Shaping a nanobody against MoaD

The starting design is a 115-residue nanobody that sits against molybdopterin synthase subunit MoaD, reaching it with all three binding loops, CDR1, CDR2 and CDR3. Every structure and outcome described here is a computational prediction, untested in the lab.

The target sequence is: MTKIHIPTPLRQYTGKQADVQVKGGTVGDALSDLTVKHPDLRRHLYTEEGKLRSFVNVYLNDDDVRYLQKEATAIKDGDSISIVPSIAGGGN

The starting nanobody is: QLQLVESGGGLVQAGGSMRLSCAASRNVDGYIMGWHRQAPGKQRELVAKIWVELTMYADSVKGRFTISRDNTKNTVYLQMNSLKVEDTAVYYCAASLGIDYWDYWGQGTQVTVSS

Here is the predicted structure of the unmutated complex.
């Protein structure tokens, strides 16, 4: 099982859980499992085309997955994923 | 296509309050929404923006203005308190699709603060 850390503004969509346990072999699989468990998250994480929104950053054990294999980045049991939205530099 | 329509502008005395509304033509519950303003002879400037519950404000309005949203009505608000003559401008609502630019703009509503 892999843990996804939910940023505070999105916890209203996870029953106020700060961490959600998910399954999957990749970061993309883990995020998909998250949105199956919590469907109201999907529109905040993904575009209508199914792509991760550009201001939603994803980290695997403190590494930005954009500099790994992005959503195809492999994960293992005990890994920690963080969703980190940023509107300070991204939304202007 | 997303259309944004501002309302609630007008003439107000300095020290007064005014609430602007921005009605969206469809659900904007994933968008970054913002208010900008353009005073005569000045460049358009960001006033406030909101994503979900995260907010950011220009220093010139912090503590006086509050951005909020009601997704059940597809509406974004700007509550403006303690208005100053310097706040006189056309106020624009804008929305971002997550490409880090403002993709949709309203036509603007005039706010005039008299001394």

Residues are numbered sequentially along each chain, not by an antibody scheme. In CDR2, the binder's Trp51 nestles among target Leu10, His44, Phe55, Pro85 and Ile87. Binder Val52 and Glu53 rest on target Pro9, while binder Lys49, Leu54 and Met56 gather around target Ile87. In CDR1, Asp29 forms a salt bridge with target Arg43, the backbone of Gly30 hydrogen-bonds to target Arg53, and Ile32 leans on target Phe55. CDR3 reaches the end of the target's tail through Trp102. Each variant is made from the best design so far, the parent sequence, and compared with it.

What happens when I32H and W102L are made together? Binder Ile32 lies against target Phe55, and Trp102 touches target Asn92 and hydrogen-bonds to its backbone. The variant ranks lower and cannot be placed reliably on the target. A polar histidine may suit the phenyl ring poorly, but either replacement could be responsible.

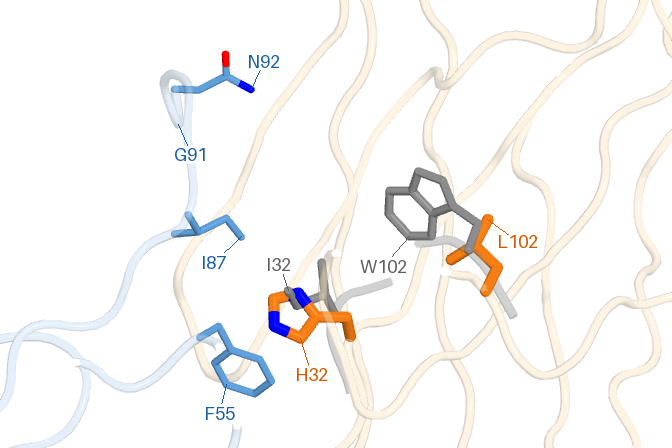
I32H and W102L near target Phe55, Ile87 and Asn92, with old side chains in gray, new ones in orange and target residues in blue. Only one of the repeated predictions is pictured each time, with dashes for its possible hydrogen bonds; the text goes by what most predictions agree on, which may be fewer bonds.

Does shortening an acid with E53D matter? Binder Glu53 rests on target Pro9. The ranking is about the same, and the parent sequence stays. Aspartate only grazes the proline, suggesting that close contact here is dispensable. Elsewhere, binder Arg26 gains a salt bridge with target Glu48, and binder Trp102 loses its hydrogen bond.

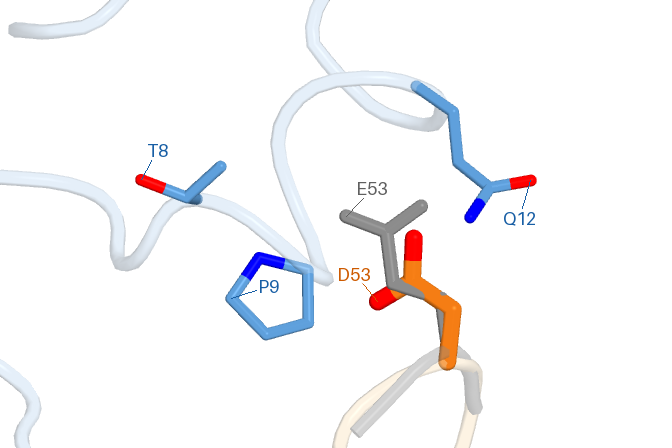
E53D beside target Thr8, Pro9 and Gln12.

What about D100H in CDR3? Binder Asp100 only brushes target Gly90 and Asn92. The modelled interaction is essentially unchanged, so the replacement is not kept. Histidine is just as peripheral, skimming target Gly91 and Asn92. Binder Trp102 again loses its hydrogen bond, which therefore seems to count for little.

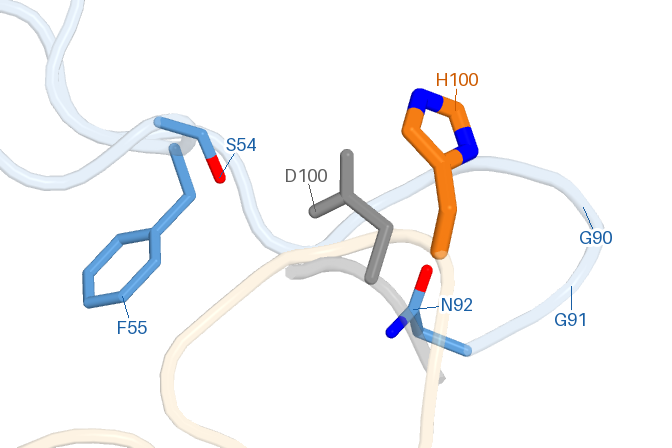
D100H with target Gly90, Gly91 and Asn92.

How does D29Y fare? Binder Asp29 lies against target Arg43 and pairs with its charge. This variant ranks lower, with no dependable bound arrangement to inspect. Tyrosine is neutral and much larger, so the lost charge pairing, the added bulk or both are plausible causes.

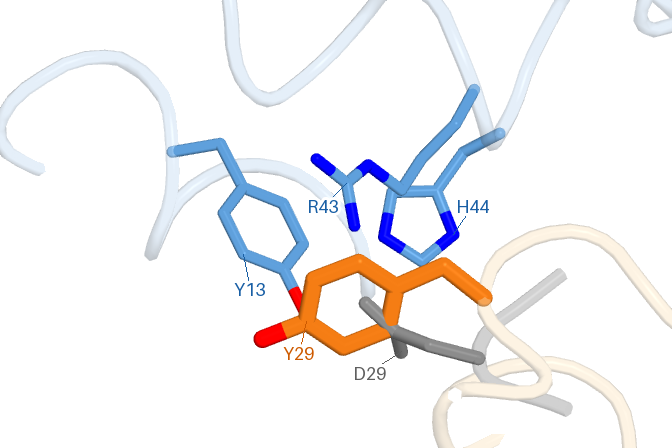
D29Y near target Tyr13, Arg43 and His44.

What do G30W, E53F and M56L do as a set? The backbone of binder Gly30 bonds to target Arg53, Glu53 meets target Pro9, and Met56 covers target Ile87 and Ala88. The set ranks lower, and its position on the target is uncertain. The new aromatic rings may be hard to accommodate, though there are no trustworthy contacts to show it.

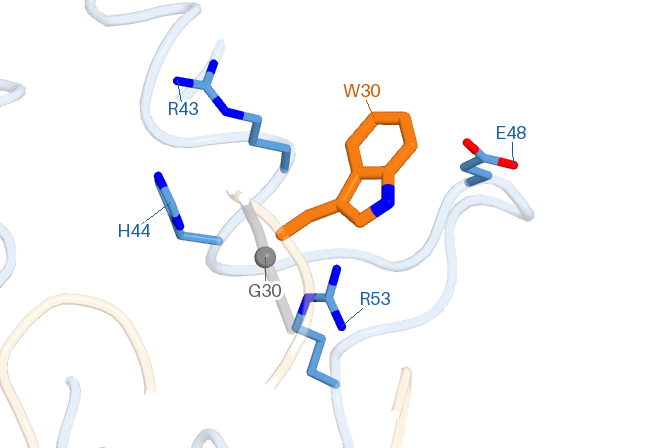
G30W with target Arg43, His44, Glu48 and Arg53.

And M56L alone? With the methionine over target Ile87 and Ala88 replaced, the ranking holds level and the parent sequence is retained. Leucine keeps only the alanine contact, apparently at little cost. That points to G30W, E53F or the combination as the trouble in the previous variant.

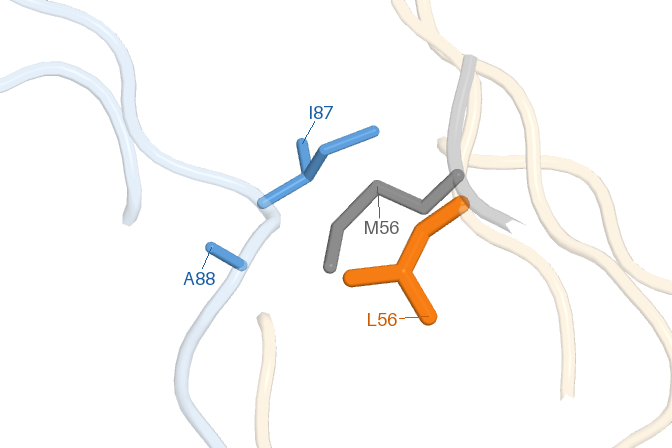
M56L beside target Ile87 and Ala88.

What follows from combining I32L, L97E and I99D? Binder Ile32 leans on target Phe55, while Leu97 and Ile99 make only glancing contact with target Arg53 and Ser54, respectively. The modelled interaction gets much stronger, and this becomes the parent sequence. Leu32 reaches both target Phe55 and Ile87, the backbone of Glu97 bonds to target Arg53, and binder Gly98 pairs backbone to backbone with target Ser54. Binder Trp51 also reaches target Val56, and binder Arg26 pairs with target Glu48.

Asp99 still hardly meets the target, and Glu97 sits near the like charges of target Glu48 and Glu49. The gain may thus come from a better seated CDR3 backbone, although no single replacement can take the credit.

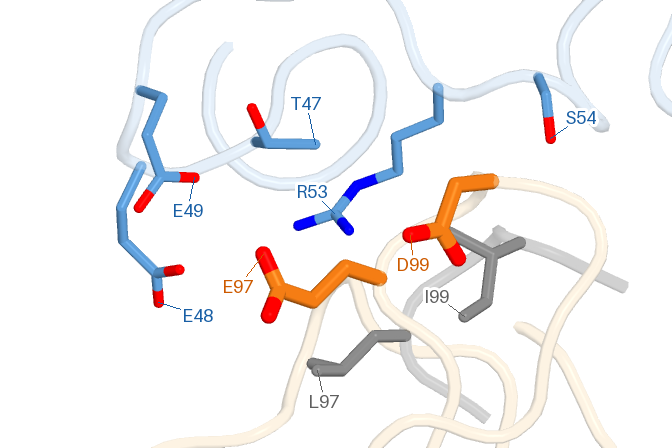
L97E and I99D near target Glu48, Glu49, Arg53 and Ser54.

What does S96I change? Binder Ser96 is only just within reach of target Arg53 and Phe55. The variant ranks higher and is carried forward. Isoleucine settles against that phenylalanine, and covering the ring with a larger, nonpolar side chain is the likely benefit. The improvement comes despite the loss of binder Arg26's salt bridge.

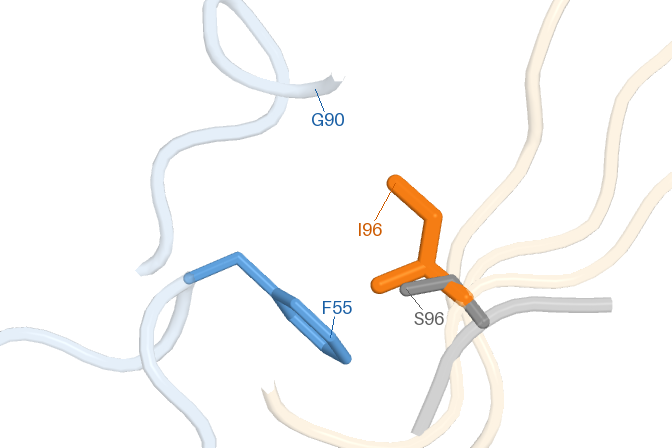
S96I with target Phe55 and Gly90.

How do I96Y and G98Q compare with that? Binder Ile96 sits on target Phe55, and Gly98 bonds through its backbone to target Ser54. The modelled interaction gets weaker. Tyr96 keeps the ring contact and bonds to target Ser54, but Gln98 bonds to the backbone of target Leu52 instead of the serine. Binder Glu97 and Asp100 also lose hydrogen bonds to target Arg53 and Ser54. The new bonds probably fail to make up for the disturbed network.

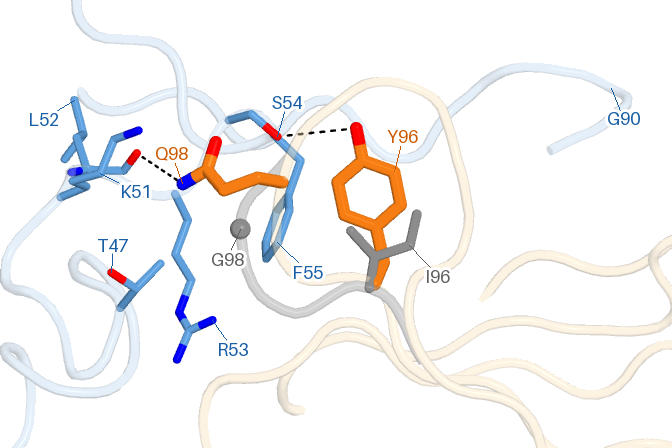
I96Y and G98Q along target Leu52, Arg53, Ser54 and Phe55.

What if K49E reverses a charge in CDR2? Binder Lys49 lies along target Ile87 and hydrogen-bonds to the backbone of target Ile87 and Gly89. The result ranks lower. Glutamate still touches the isoleucine but bonds to the backbone of target Ala88 instead. Lysine can donate hydrogen bonds to backbone carbonyls and glutamate cannot, which may explain the preference.

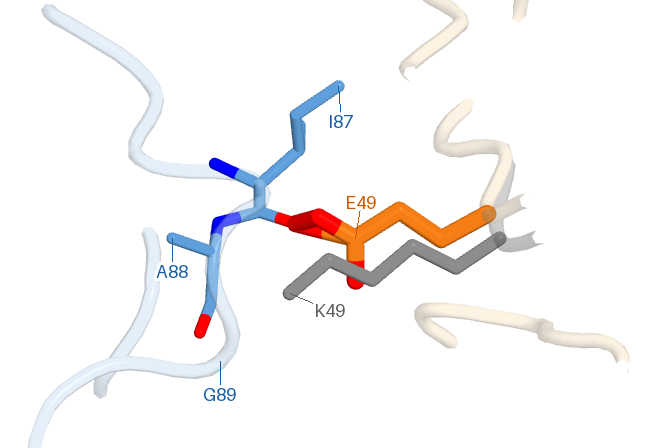
K49E beside target Ile87, Ala88 and Gly89.

Does a ring from M56Y make a difference? In the parent sequence, binder Met56 touches target Ala88. The ranking hardly moves, so methionine stays. Tyrosine spreads across target Ala88, Gly89 and Gly90, and binder Arg26 regains its salt bridge, but binder Lys49 loses its bond to target Ile87. These changes may simply offset one another.

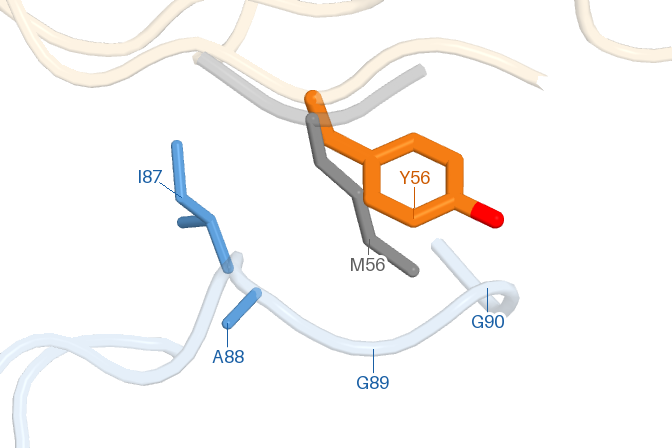
M56Y with target Ile87, Ala88, Gly89 and Gly90.

Where do D29E, V52G and D100S lead? Binder Asp29 pairs with target Arg43, Val52 rests on target Pro9, and Asp100 bonds to target Ser54. This variant ranks far lower. Glu29 touches target Arg43 and His44 and bonds to target Tyr13, but forms no salt bridge. Gly52 has no lasting contact, and Ser100 only skims the surface. A new bond from binder Glu53 to target Gln12 seems too little to cover these losses, whose separate costs are unknown.

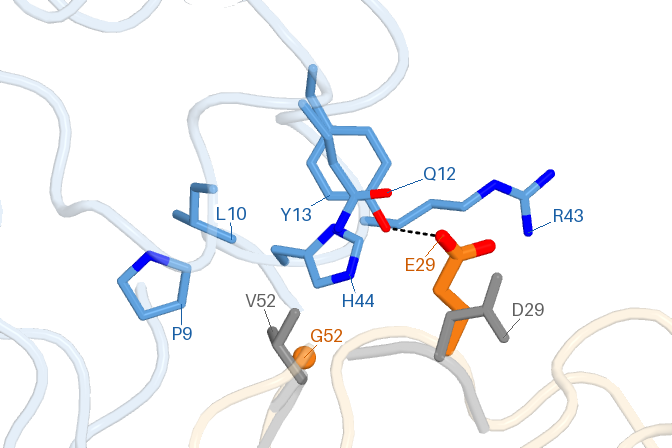
D29E and V52G near target Pro9, Gln12, Tyr13, Arg43 and His44.

What about a nonpolar side chain from K49L? Binder Lys49 both touches target Ile87 and bonds to the tail's backbone. The modelled interaction weakens. Leucine preserves the touch without those bonds, although binder Asp100 gains a backbone bond to target Ser54. Together with K49E, this suggests that lysine's charged, hydrogen-donating tip is what matters.

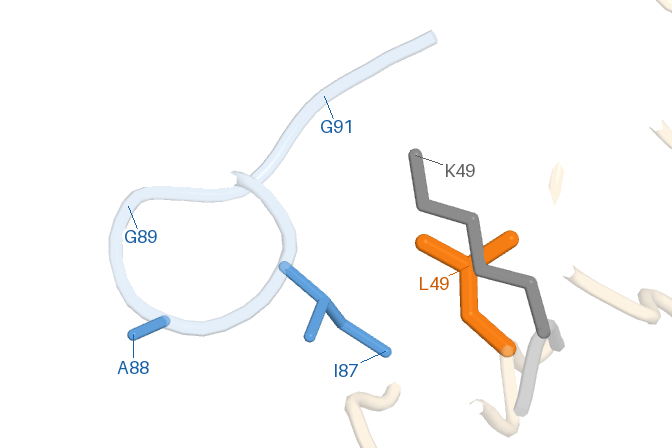
K49L near target Ile87, Ala88 and Gly89.

What comes of pairing E97L with W102Q? Binder Glu97 bonds through its backbone to target Arg53 while sitting near the like charge of target Glu49, and Trp102 now has no consistent partner. The pair ranks far lower. The backbone of Leu97 bonds to target Ser54, binder Gly98 loses its bonds to that serine, and binder Ile96 leaves target Phe55. Binder Tyr101 meets target Lys51 and binder Arg26's salt bridge returns, yet CDR3 seems to have slipped out of register. Glu97 may help position the loop, though W102Q could contribute to the drop.

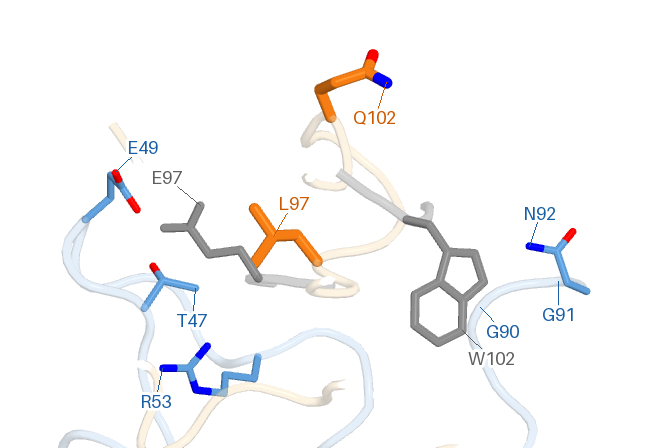
E97L and W102Q with target Glu49, Arg53, Gly90 and Asn92.

How does the design respond to G30Q and W102Y? Binder Gly30 offers its backbone to target Arg53, while Trp102 makes no stable contact. The modelled interaction gets much weaker. Gln30 presses against target Arg43, His44 and Arg53 without the backbone bond, and binder Trp51 loses touch with target His44. Binder Glu97 also comes near target Glu48. Since Tyr102 remains unengaged, crowding at position 30 is the likelier cause.

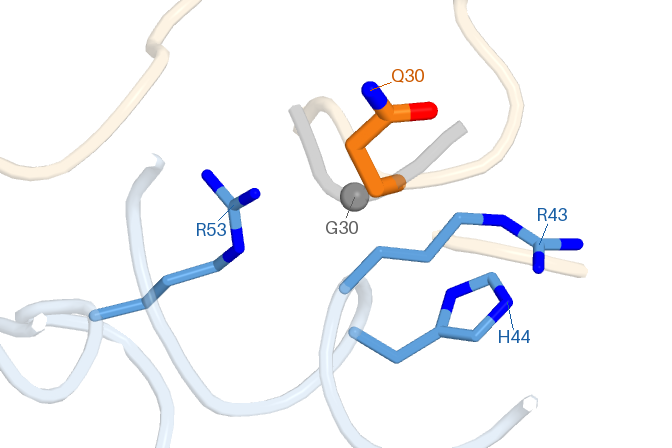
G30Q among target Arg43, His44 and Arg53.

What is the effect of L32I with G98L? Binder Leu32 touches target Phe55 and Ile87, and Gly98 holds target Ser54 through its backbone. The variant ranks higher and becomes the parent sequence. The restored Ile32 keeps the same partners. Leu98 retains the backbone bonds and adds contact with target Thr47 and Lys51, while binder Asp29 now also touches target His44. Binder Asp99 and Asp100 lose bonds to target Ser54. Leucine lying against the nonpolar parts of threonine and lysine plausibly explains the gain, though it is not tested alone.

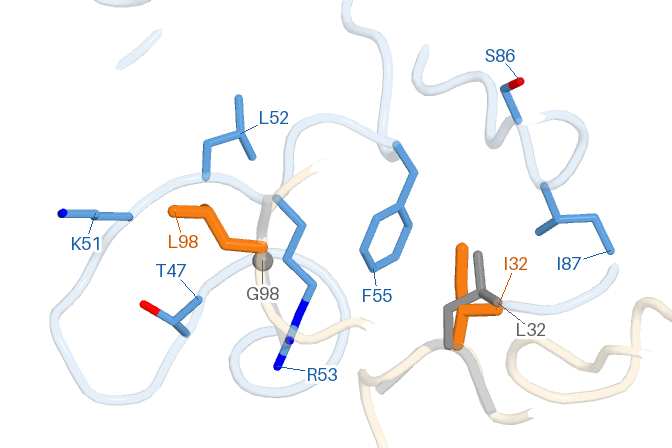
G98L and L32I with target Thr47, Lys51, Phe55 and Ile87.

What if G30L adds a side chain while M56G removes one? Binder Gly30 bonds to target Arg53, and Met56 by now only grazes target Ile87 and Ala88. The ranking falls sharply. Leu30 keeps the backbone bond but moves against target Arg43 and His44, and binder Asp29 loses both those contacts and its salt bridge. Gly56 has no steady partner. Displacing Asp29 probably outweighs the gains, which include a salt bridge from binder Glu97 to target Arg53, but the new glycine may also loosen CDR2.

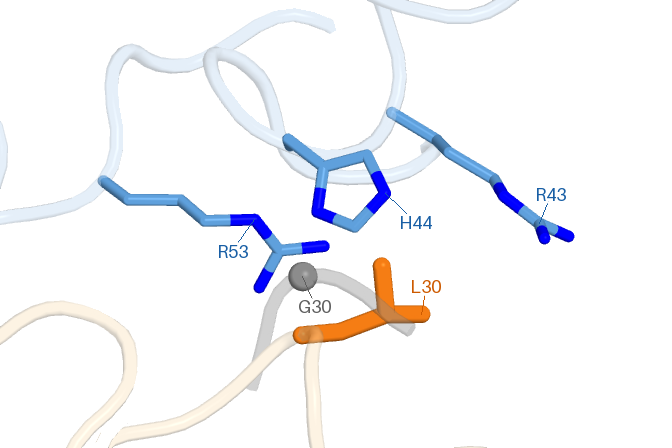
G30L beside target Arg43, His44 and Arg53.

How do the acids introduced by G30E and L98D behave? Binder Gly30 bonds to target Arg53, while Leu98 lies on target Thr47 and Lys51 and bonds to target Ser54. The modelled interaction is far weaker. Glu30 forms a salt bridge with target Arg43 but gives up the backbone bond. Asp98 keeps its hold on target Ser54 and Thr47 but not Lys51. Binder Asp29 and Trp51 lose contact with target His44 and Val56, respectively. Crowding and lost nonpolar contact may both outweigh the added charge pair.

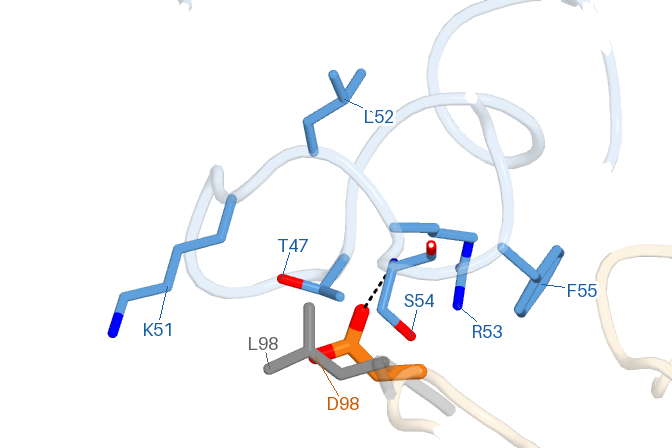
L98D near target Thr47, Lys51 and Ser54.

The best design overall is the variant made with L32I and G98L. It ranks far higher than the start and has a confidently predicted interface. Because position 32 returns to isoleucine, its net replacements are S96I, L97E, G98L and I99D, all in CDR3.

Its sequence is: QLQLVESGGGLVQAGGSMRLSCAASRNVDGYIMGWHRQAPGKQRELVAKIWVELTMYADSVKGRFTISRDNTKNTVYLQMNSLKVEDTAVYYCAAIELDDYWDYWGQGTQVTVSS

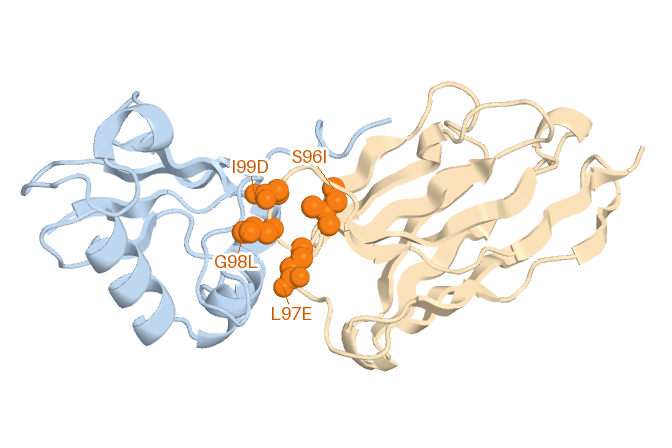
The final complex, with the target in pale blue, the binder in pale orange and side chains that differ from the start as orange spheres.

The predictions favor a binder that covers MoaD's nonpolar patch, with Trp51 at the center, Val52 on target Pro9, Leu54 on target Pro85 and Ile87, and aliphatic side chains at binder positions 32 and 96 against target Phe55. Around that patch, they favor a short acid at position 29 for target Arg43 and a lysine at 49 for the backbone of the target's tail. In CDR3, they favor backbone hydrogen bonds from positions 97 and 98 to target Arg53 and Ser54. Glu97, Leu98 and Asp99 go with that arrangement, with the leucine also covering target Thr47 and Lys51, though none of these is tested alone.

Binder positions 53, 56 and 100 tolerate the single replacements tried, without gain. The predictions argue against giving up Asp29 or Lys49, shifting the CDR3 backbone, or adding a side chain at position 30. Every variant lacking that glycine ranks lower, albeit always alongside other replacements. Extra contacts appear to help most when they leave these anchors in place.